# Antibody recognition of the Desulfomicrobium mRNA interferase MazF

This site on MazF posed a problem of mixed chemistry. Lysines and arginines lay among hydrophobic side chains and exposed backbone, so an antibody Fv had to cover nonpolar surface without stranding polar groups away from water.

Target sequence: MIKRGDIFVMPFPFTDLKNAKVRPVLVLSSLPGNDCIVCMLTTQPSRSQYAVPLSPNDTKNAAVRPGLIRVDRIVTCEDRIFLKKIDELKPDKLQETLDATKTVFD

Starting Fv: VH: QVQLVQSGAEVKKPGASVKVSCKASGYTFTDHDIHWVRQAPGQGLEWMGWIDPLIGRTNYTQMFQGRVTMTRDTSISTAYMEVSRLRSDDTAVYYCARGKFVIWDKEYFDVWGKGTTVTVSS VL: QSALTQPPSASGSPGQSVTISCTGTSSDVRNYNYVSWYQQHPGKAPKLMIYEATKRASGVPDRFSGSKSGNTASLTVSGLQAEDEADYYCSSNPSITTTVFGGGTKLTVL

Predicted structure:
């Protein structure tokens, strides 16, 4: 069962739908009908107040690059678009991330 | 203590199917994908594909498209690989291996099953 | 076709060093920072020796070392012992969904 905190890789078509890149995403919520709400993981620097620091020590398998969780880059997708699960957040980082996500809507 | 225990040797005739099992223990089965690798007598390792045990997604090398099916049963932590329409050149040892990510798009195989010998003879 | 080329054989005398090469074809040479190496004795399953090009797996003696330069990864076995006689395979991931093995190198200890 896909759950909050799971990290998957999926195609992520933004500006060029023909050449969607495979990107790591964090599951924020599982929804009815096999939908998920996800946000982007990135290695690109950002000054966004909605960028949560991420290190390999924050995940169960240490399979992420050091970077950022962009809680402001939210997408709803069907779970069938996921290619594979690569990791999951440890509980403390997950709670920090969920708290930051709430602030996007303040 | 991480182990992958494979089913026993099989002898099949051309045109039949074979289904090999791979039971995982010592870790959370749904956290790591399972790869299948075969080795014909006197030959090198040939990667066949993988299954993600959590979501059931698979990917197969082009050579095996349409002839291989990888499945799993999460309730018993077991992966399966089935080859249909067997030919004599499918005679090989079939290994399962646990994938472990070093980074999100790069992985290695840290634990291997002992292999299952499949012999296809007419 | 395999994207990784290994010599089919290599040999050395006890106590010597042997280096086995693994050469890929990708122009993005960062991919070869993640080559892994497997040892296989006759009749046995492969065993992980090196991952991430240079890191030894748990329990692997330090006489096994890995390196890479450009599109070539190398496995060096120093202080050769009779038990090192085996087949050695390199592996890489051209994409998140794809793994390839090199053709293998039979290491003979003379």
């Amino acid at each position: 069962m896909i759950k909050r905190g799971d990290i998957f890789v999926m195609p992520f078509p933004f500006t060029d739908l023909k050449n969607a890149k495979v990107r790591p995403v964090l599951v924020l919520s599982s929804l009815p009908g096999n939908d998920c709400i996800v946000c982007m993981l990135t290695t690109q620097p950002s000054r966004s107040q909605y960028a949560v620091p991420l290190s390999p020590n924050d995940t169960k398998n240490a399979a992420v690059r050091p970077g950022l969780i962009r809680v402001d880059r939210i997408v709803t997708c069907e779970d069938r678009i996921f290619l594979k699960k690569i990791d999951e957040l440890k509980p403390d980082k997950l709670q920090e991330t969920l708290d930051a996500t709430k602030t996007v809507f303040d | 203590q991480v182990q992958l225990v494979q089913s026993g040797a099989e002898v099949k005739k051309p045109g039949a199917s074979v289904k090999v099992s791979c039971k995982a223990s010592g870790y959370t089965f749904t956290d790591h994908d399972i790869h299948w690798v075969r080795q014909a007598p006197g030959q090198g390792l040939e990667w066949m594909g993988w299954i993600d045990p959590l979501i059931g997604r698979t990917n197969y090398t082009q050579m095996f498209q349409g002839r291989v099916t990888m499945t799993r049963d999460t309730s018993i932590s077991t992966a399966y690989m089935e080859v249909s329409r067997l030919r004599s050149d499918d005679t090989a040892v079939y290994y399962c291996a646990r994938g472990k990510f070093v980074i999100w798009d790069k992985e290695y195989f840290d634990v291997w099953g002992k292999g299952t010998t499949v012999t296809v003879s007419s | 076709q395999s994207a990784l080329t290994q010599p089919p054989s290599a040999s050395g005398s006890p106590g010597q060093s042997v280096t086995i090469s693994c050469t890929g074809t990708s122009s993005d040479v960062r991919n070869y920072n993640y080559v892994s190496w497997y040892q296989q004795h006759p009749g046995k399953a492969p065993k992980l020796m090196i991952y991430e090009a240079t890191k030894r797996a748990s329990g692997v003696p330090d006489r096994f070392s890995g390196s890479k330069s450009g599109n070539t990864a190398s496995l060096t076995v120093s202080g050769l012992q009779a038990e090192d006689e085996a087949d050695y395979y390199c592996s890489s991931n051209p994409s998140i969904t794809t793994t390839v093995f090199g053709g293998g190198t039979k290491l003979t200890v003379l």

Nothing was measured at the bench; all structures and effects on binding were predicted by a model. Each mutant was made from, and compared with, the best design so far, called the reference. Numbering ran sequentially along each chain. Antibody residues are marked heavy-chain or light-chain, and unmarked residues belong to MazF.

## CDR-H3 and the Ala63 loop

Changing heavy-chain isoleucine 103 to alanine was predicted to help binding, and this mutant became the reference. Isoleucine had only rested against Arg65; alanine kept that contact and added hydrogen bonds from its own backbone to Arg65 and the Ala63 backbone. The smaller side chain probably let the loops approach more closely. Heavy-chain Trp104 also traded Val9 and Val22 for Thr42 and Thr43.

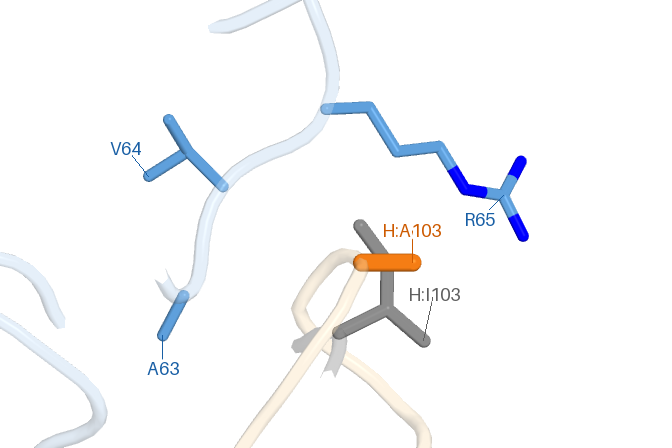
Heavy-chain isoleucine 103 (gray) to alanine (orange), with MazF Ala63, Val64 and Arg65 in blue. In every panel, a dashed line is a polar contact in that particular model; the text counts only contacts that most of the models share.

Heavy-chain valine 102 to isoleucine gave about the same predicted affinity and was not kept. Both residues only grazed Ala63, apparently leaving the extra carbon little to do.

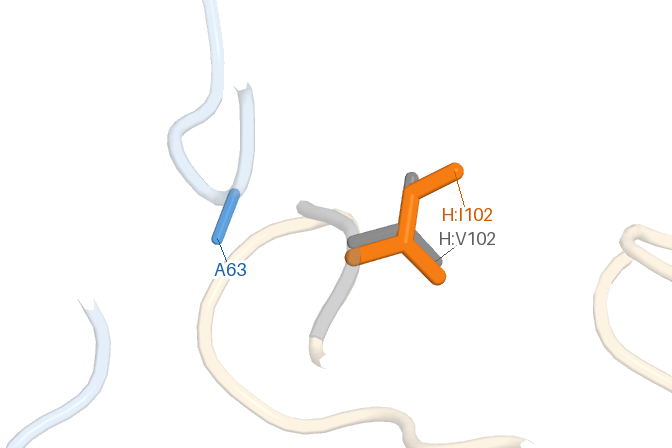
Heavy-chain valine 102 to isoleucine, beside Ala63.

## The lysines and the Phe8 patch

Heavy-chain aspartate 31 to glutamate, with light-chain isoleucine 96 to leucine, fell far below the reference in predicted binding. The aspartate had formed salt bridges with Lys60 and Lys85, while the isoleucine had touched Val9, Val22 and Lys84. The mutant could not be placed reliably on MazF, and neither mutation could be singled out.

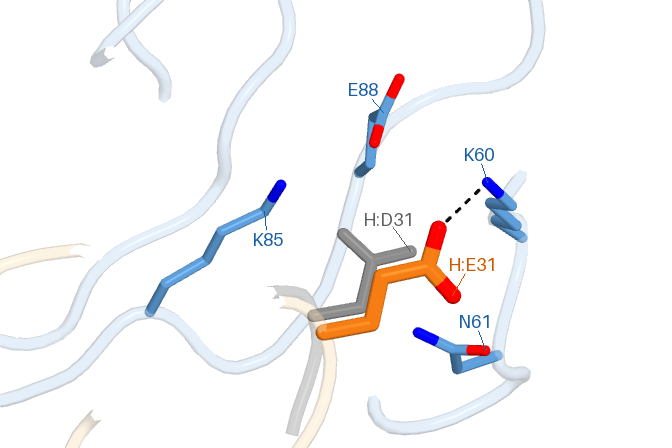
Heavy-chain aspartate 31 to glutamate, with Lys60, Asn61, Lys85 and Glu88.

When heavy-chain isoleucine 55 was changed to glutamine, predicted affinity slipped. Of the hydrophobic partners Ile2, Phe8 and Phe82, only Ile2 remained, suggesting that a neutral amide suited this patch poorly. Nearby, heavy-chain Asp52 lost its hydrogen bond to the Lys85 backbone.

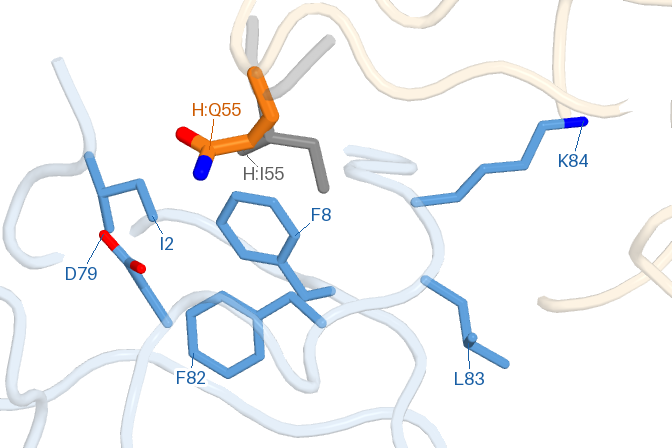
Heavy-chain isoleucine 55 to glutamine, with Ile2, Phe8 and Phe82.

Heavy-chain aspartate 33 to proline and heavy-chain leucine 54 to methionine together improved modelled target engagement, and both entered the reference. Proline gave up a salt bridge to Lys84 and made no lasting contact, while methionine touched Met1, Phe8 and Lys85 as leucine had. These contacts did not explain the gain. A stiffer loop or a more adaptable side chain could have contributed, but neither mutation was tested alone.

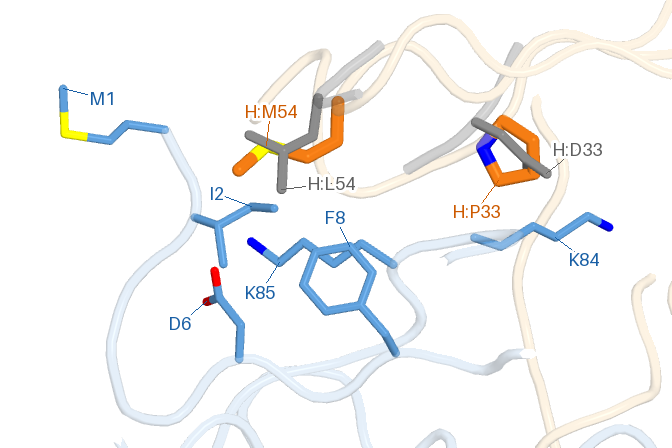
Heavy-chain leucine 54 to methionine and heavy-chain aspartate 33 to proline, with Met1, Phe8, Lys84 and Lys85.

## The loops around Lys84 and Lys85

Heavy-chain aspartate 31 to glutamate, paired with heavy-chain alanine 103 to phenylalanine, was predicted to hinder binding severely. Glutamate still paired with Lys60 but no longer with Lys85. Phenylalanine lay against Arg65 but lost the backbone hydrogen bond to Ala63. Either enlargement could have been responsible.

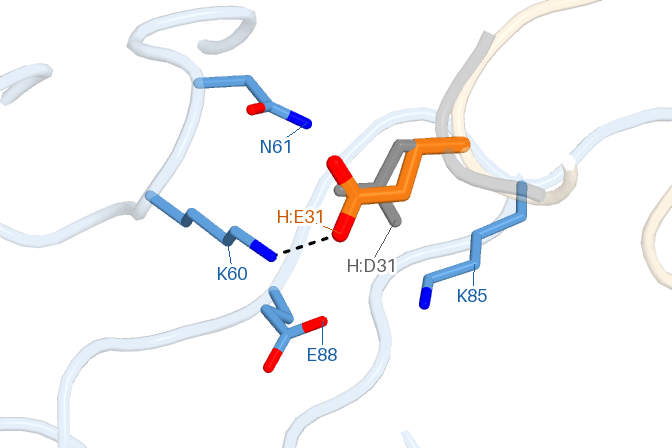
Heavy-chain aspartate 31 to glutamate, with Lys60, Asn61, Lys85 and Glu88.

Heavy-chain phenylalanine 101 to arginine brought a loss in predicted affinity. Arginine retained the packing against Lys84 and Ile86 and added a hydrogen bond to the Lys85 backbone. However, it placed positive charge beside Lys84, and heavy-chain Ala103 lost its bond to Ala63, costs that plausibly outweighed the addition.

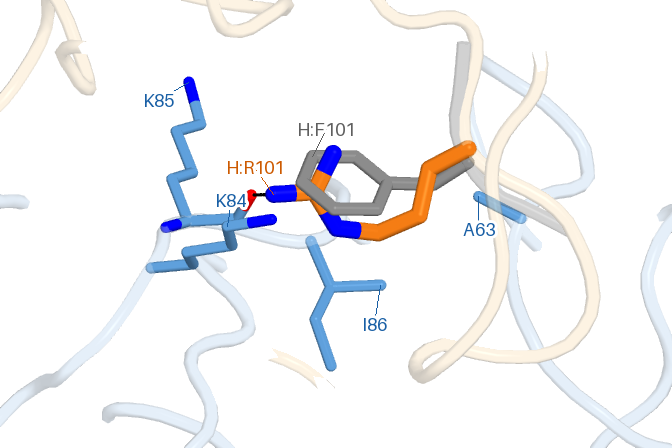
Heavy-chain phenylalanine 101 to arginine, with Ala63, Lys84, Lys85 and Ile86.

Light-chain isoleucine 96 to valine roughly matched the reference in predicted binding and was not adopted. Valine kept the Val22 contact and the hydrogen bond from its backbone to Lys84. It no longer reached Val9, but heavy-chain Trp104 did, perhaps compensating.

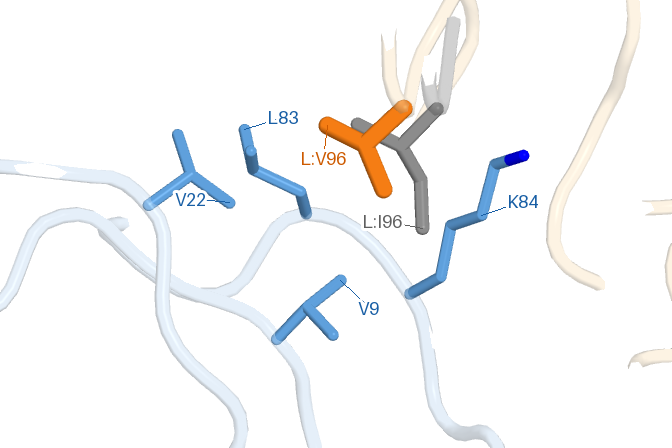
Light-chain isoleucine 96 to valine, with Val9, Val22, Leu83 and Lys84.

When heavy-chain aspartate 52 was changed to leucine, predicted affinity fell steeply. Aspartate had lain against Lys84 and hydrogen-bonded to the Lys85 backbone. A leucine side chain cannot make that bond, a likely cause, although the mutant's position on MazF was too uncertain to inspect.

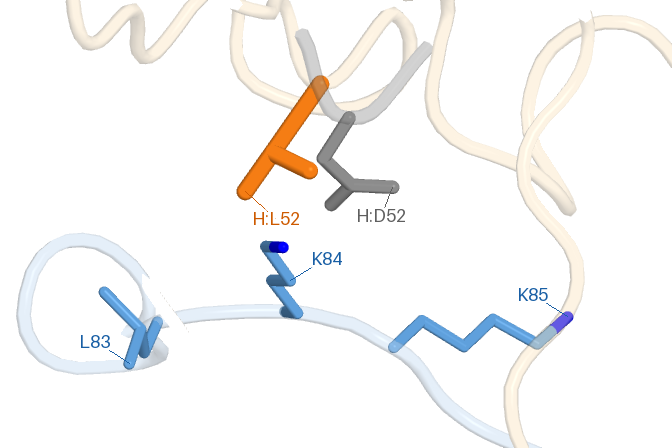
Heavy-chain aspartate 52 to leucine, with Leu83, Lys84 and Lys85.

Heavy-chain phenylalanine 101 to lysine reduced modelled engagement. The lysine touched Lys85 and Ile86 and bonded to the Lys85 backbone, but the packing against Lys84 disappeared. As with arginine, a flexible cation seemed a poor substitute for a ring on this basic surface.

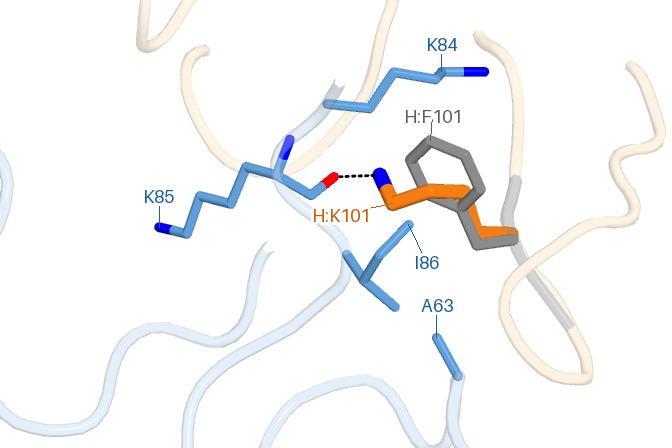
Heavy-chain phenylalanine 101 to lysine, with Ala63, Lys84, Lys85 and Ile86.

## CDR-H2 beside Ile2 and Phe8

Heavy-chain isoleucine 55 to phenylalanine was predicted to hinder binding. The ring kept Ile2, Phe8 and Phe82 but exchanged Leu83 for the charged Asp79. Shape therefore appeared to matter here as well as hydrophobicity.

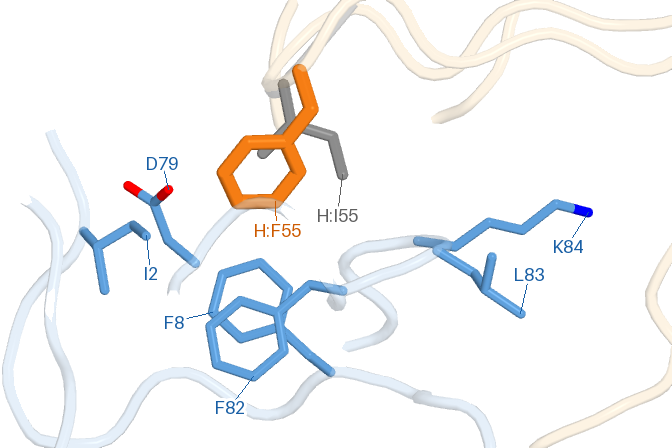
Heavy-chain isoleucine 55 to phenylalanine, with Ile2, Phe8, Asp79, Phe82 and Leu83.

Heavy-chain isoleucine 55 to arginine left predicted affinity about level, so isoleucine stayed. Arginine still touched Ile2 and Phe8 but lost Phe82 and Leu83, while heavy-chain Met54 lost Met1. A new salt bridge to Asp79, unavailable to glutamine or phenylalanine, may have offset the missing packing.

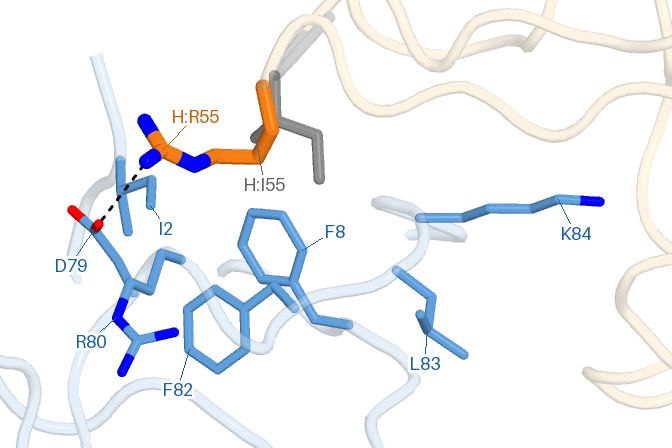
Heavy-chain isoleucine 55 to arginine, with Ile2, Phe8, Asp79, Phe82 and Leu83.

## The side chains flanking Lys84

Heavy-chain phenylalanine 101 to tyrosine outperformed the reference in predicted binding and was carried forward. Tyrosine preserved the aromatic packing against Lys84 and Ile86, and heavy-chain Trp104 gained Val9. The hydroxyl had no evident partner, and the Val9 contact had also appeared in mutants that did not improve, so the cause remained unclear.

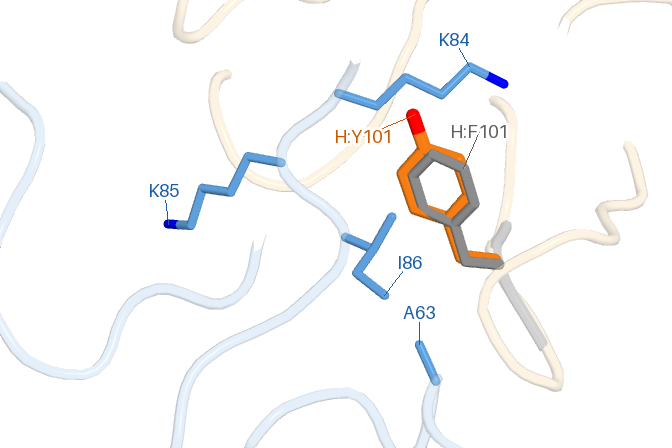
Heavy-chain phenylalanine 101 to tyrosine, with Ala63, Lys84, Lys85 and Ile86.

When heavy-chain tryptophan 50 was changed to aspartate, predicted affinity was roughly preserved, and the reference stood. A salt bridge replaced the packing against Lys84, while light-chain Ile96 gained packing there and heavy-chain Thr28 lost a hydrogen bond to Lys60. Lysine offers both a hydrocarbon stem and a charged tip, and engaging either seemed workable here.

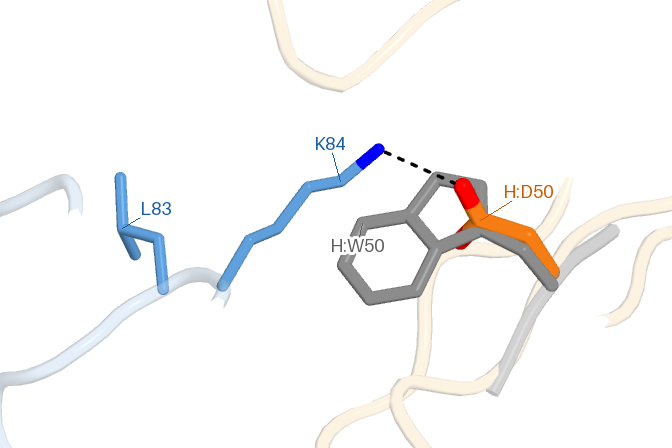
Heavy-chain tryptophan 50 to aspartate, with Leu83 and Lys84.

## The Ala63 loop and the stretch from Arg80 to Ile86

Heavy-chain alanine 103 to histidine reduced modelled engagement. Histidine retained the Ala63 bond and still touched Arg65, but its backbone no longer hydrogen-bonded to Arg65. Extra bulk probably disturbed the close fit of the loops.

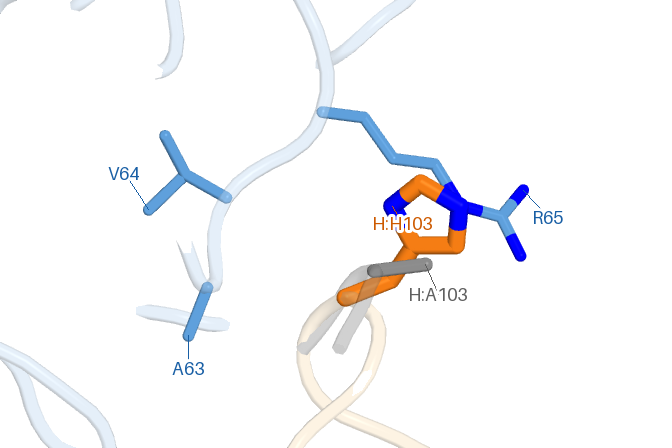
Heavy-chain alanine 103 to histidine, with Ala63, Val64 and Arg65.

Heavy-chain arginine 57 to leucine, with heavy-chain tyrosine 101 to serine, was predicted to hinder binding greatly. Leucine could not reproduce the arginine's hydrogen bonds to the Arg80 and Phe82 backbone, and serine lacked the ring that had covered Lys84 and Ile86. No dependable complex emerged, and each mutation's share was unknown.

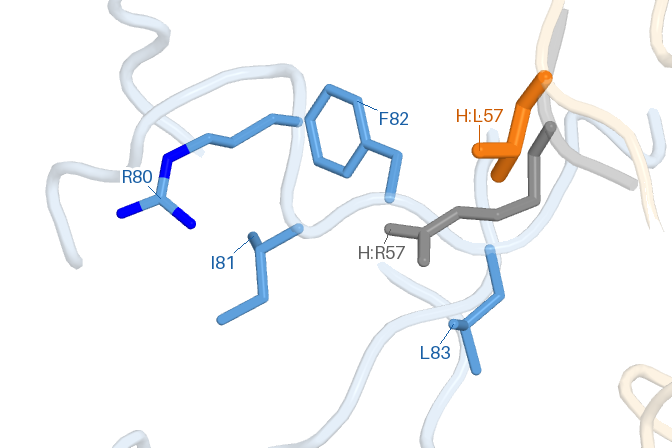
Heavy-chain arginine 57 to leucine, with Arg80, Ile81, Phe82 and Leu83.

Heavy-chain alanine 103 to isoleucine, with heavy-chain glutamate 107 to aspartate, produced a large loss in predicted affinity. The first restored a residue that had lacked alanine's backbone bonds, and the second shortened an acid that had paired with Lys84. Both could have mattered, but the modelled arrangement was too uncertain to show how.

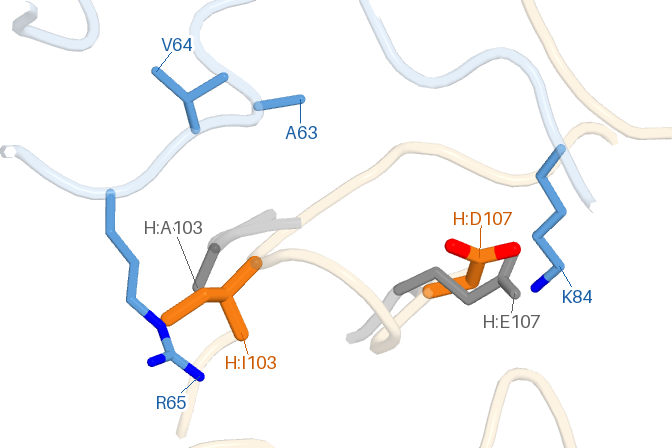
Heavy-chain alanine 103 to isoleucine and heavy-chain glutamate 107 to aspartate, overlaid on the reference pose with Ala63, Val64, Arg65 and Lys84.

## The whole interface

The best design carried four heavy-chain mutations: aspartate 33 to proline, leucine 54 to methionine, phenylalanine 101 to tyrosine and isoleucine 103 to alanine. Its predicted binding was far better than that of the starting Fv, and its interface was modelled with confidence.

Final Fv: VH: QVQLVQSGAEVKKPGASVKVSCKASGYTFTDHPIHWVRQAPGQGLEWMGWIDPMIGRTNYTQMFQGRVTMTRDTSISTAYMEVSRLRSDDTAVYYCARGKYVAWDKEYFDVWGKGTTVTVSS VL: QSALTQPPSASGSPGQSVTISCTGTSSDVRNYNYVSWYQQHPGKAPKLMIYEATKRASGVPDRFSGSKSGNTASLTVSGLQAEDEADYYCSSNPSITTTVFGGGTKLTVL

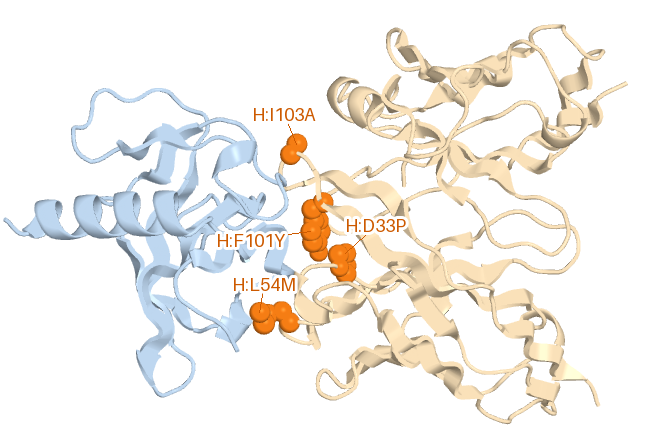
The final complex, with MazF pale blue, the Fv pale orange and the mutated side chains as orange spheres.

The predictions favored a binder that reached MazF's backbone, through a small residue at heavy-chain 103 and the hydrogen-bonding side chain of heavy-chain Asp52. They preferred an aromatic ring, especially tyrosine, at heavy-chain 101, and isoleucine or arginine at heavy-chain 55. Heavy-chain Pro33 and Met54 were supported only as a pair. Heavy-chain 50 tolerated tryptophan or aspartate, and light-chain 96 isoleucine or valine.

Other contacts in the favored design were never tested singly. Heavy-chain Asp31, Asp105 and Glu107 paired with MazF's basic side chains, heavy-chain Arg57 bonded to its backbone, and heavy-chain Trp104 covered Val9, Val22 and Pro24.

On the heavy chain, the predictions argued against bulk at 103, positive charge at 101, leucine at 52, and glutamine or phenylalanine at 55. They also suggested caution with changing acid length at 31 or 107 or removing the arginine at 57, though that evidence came only from double mutants.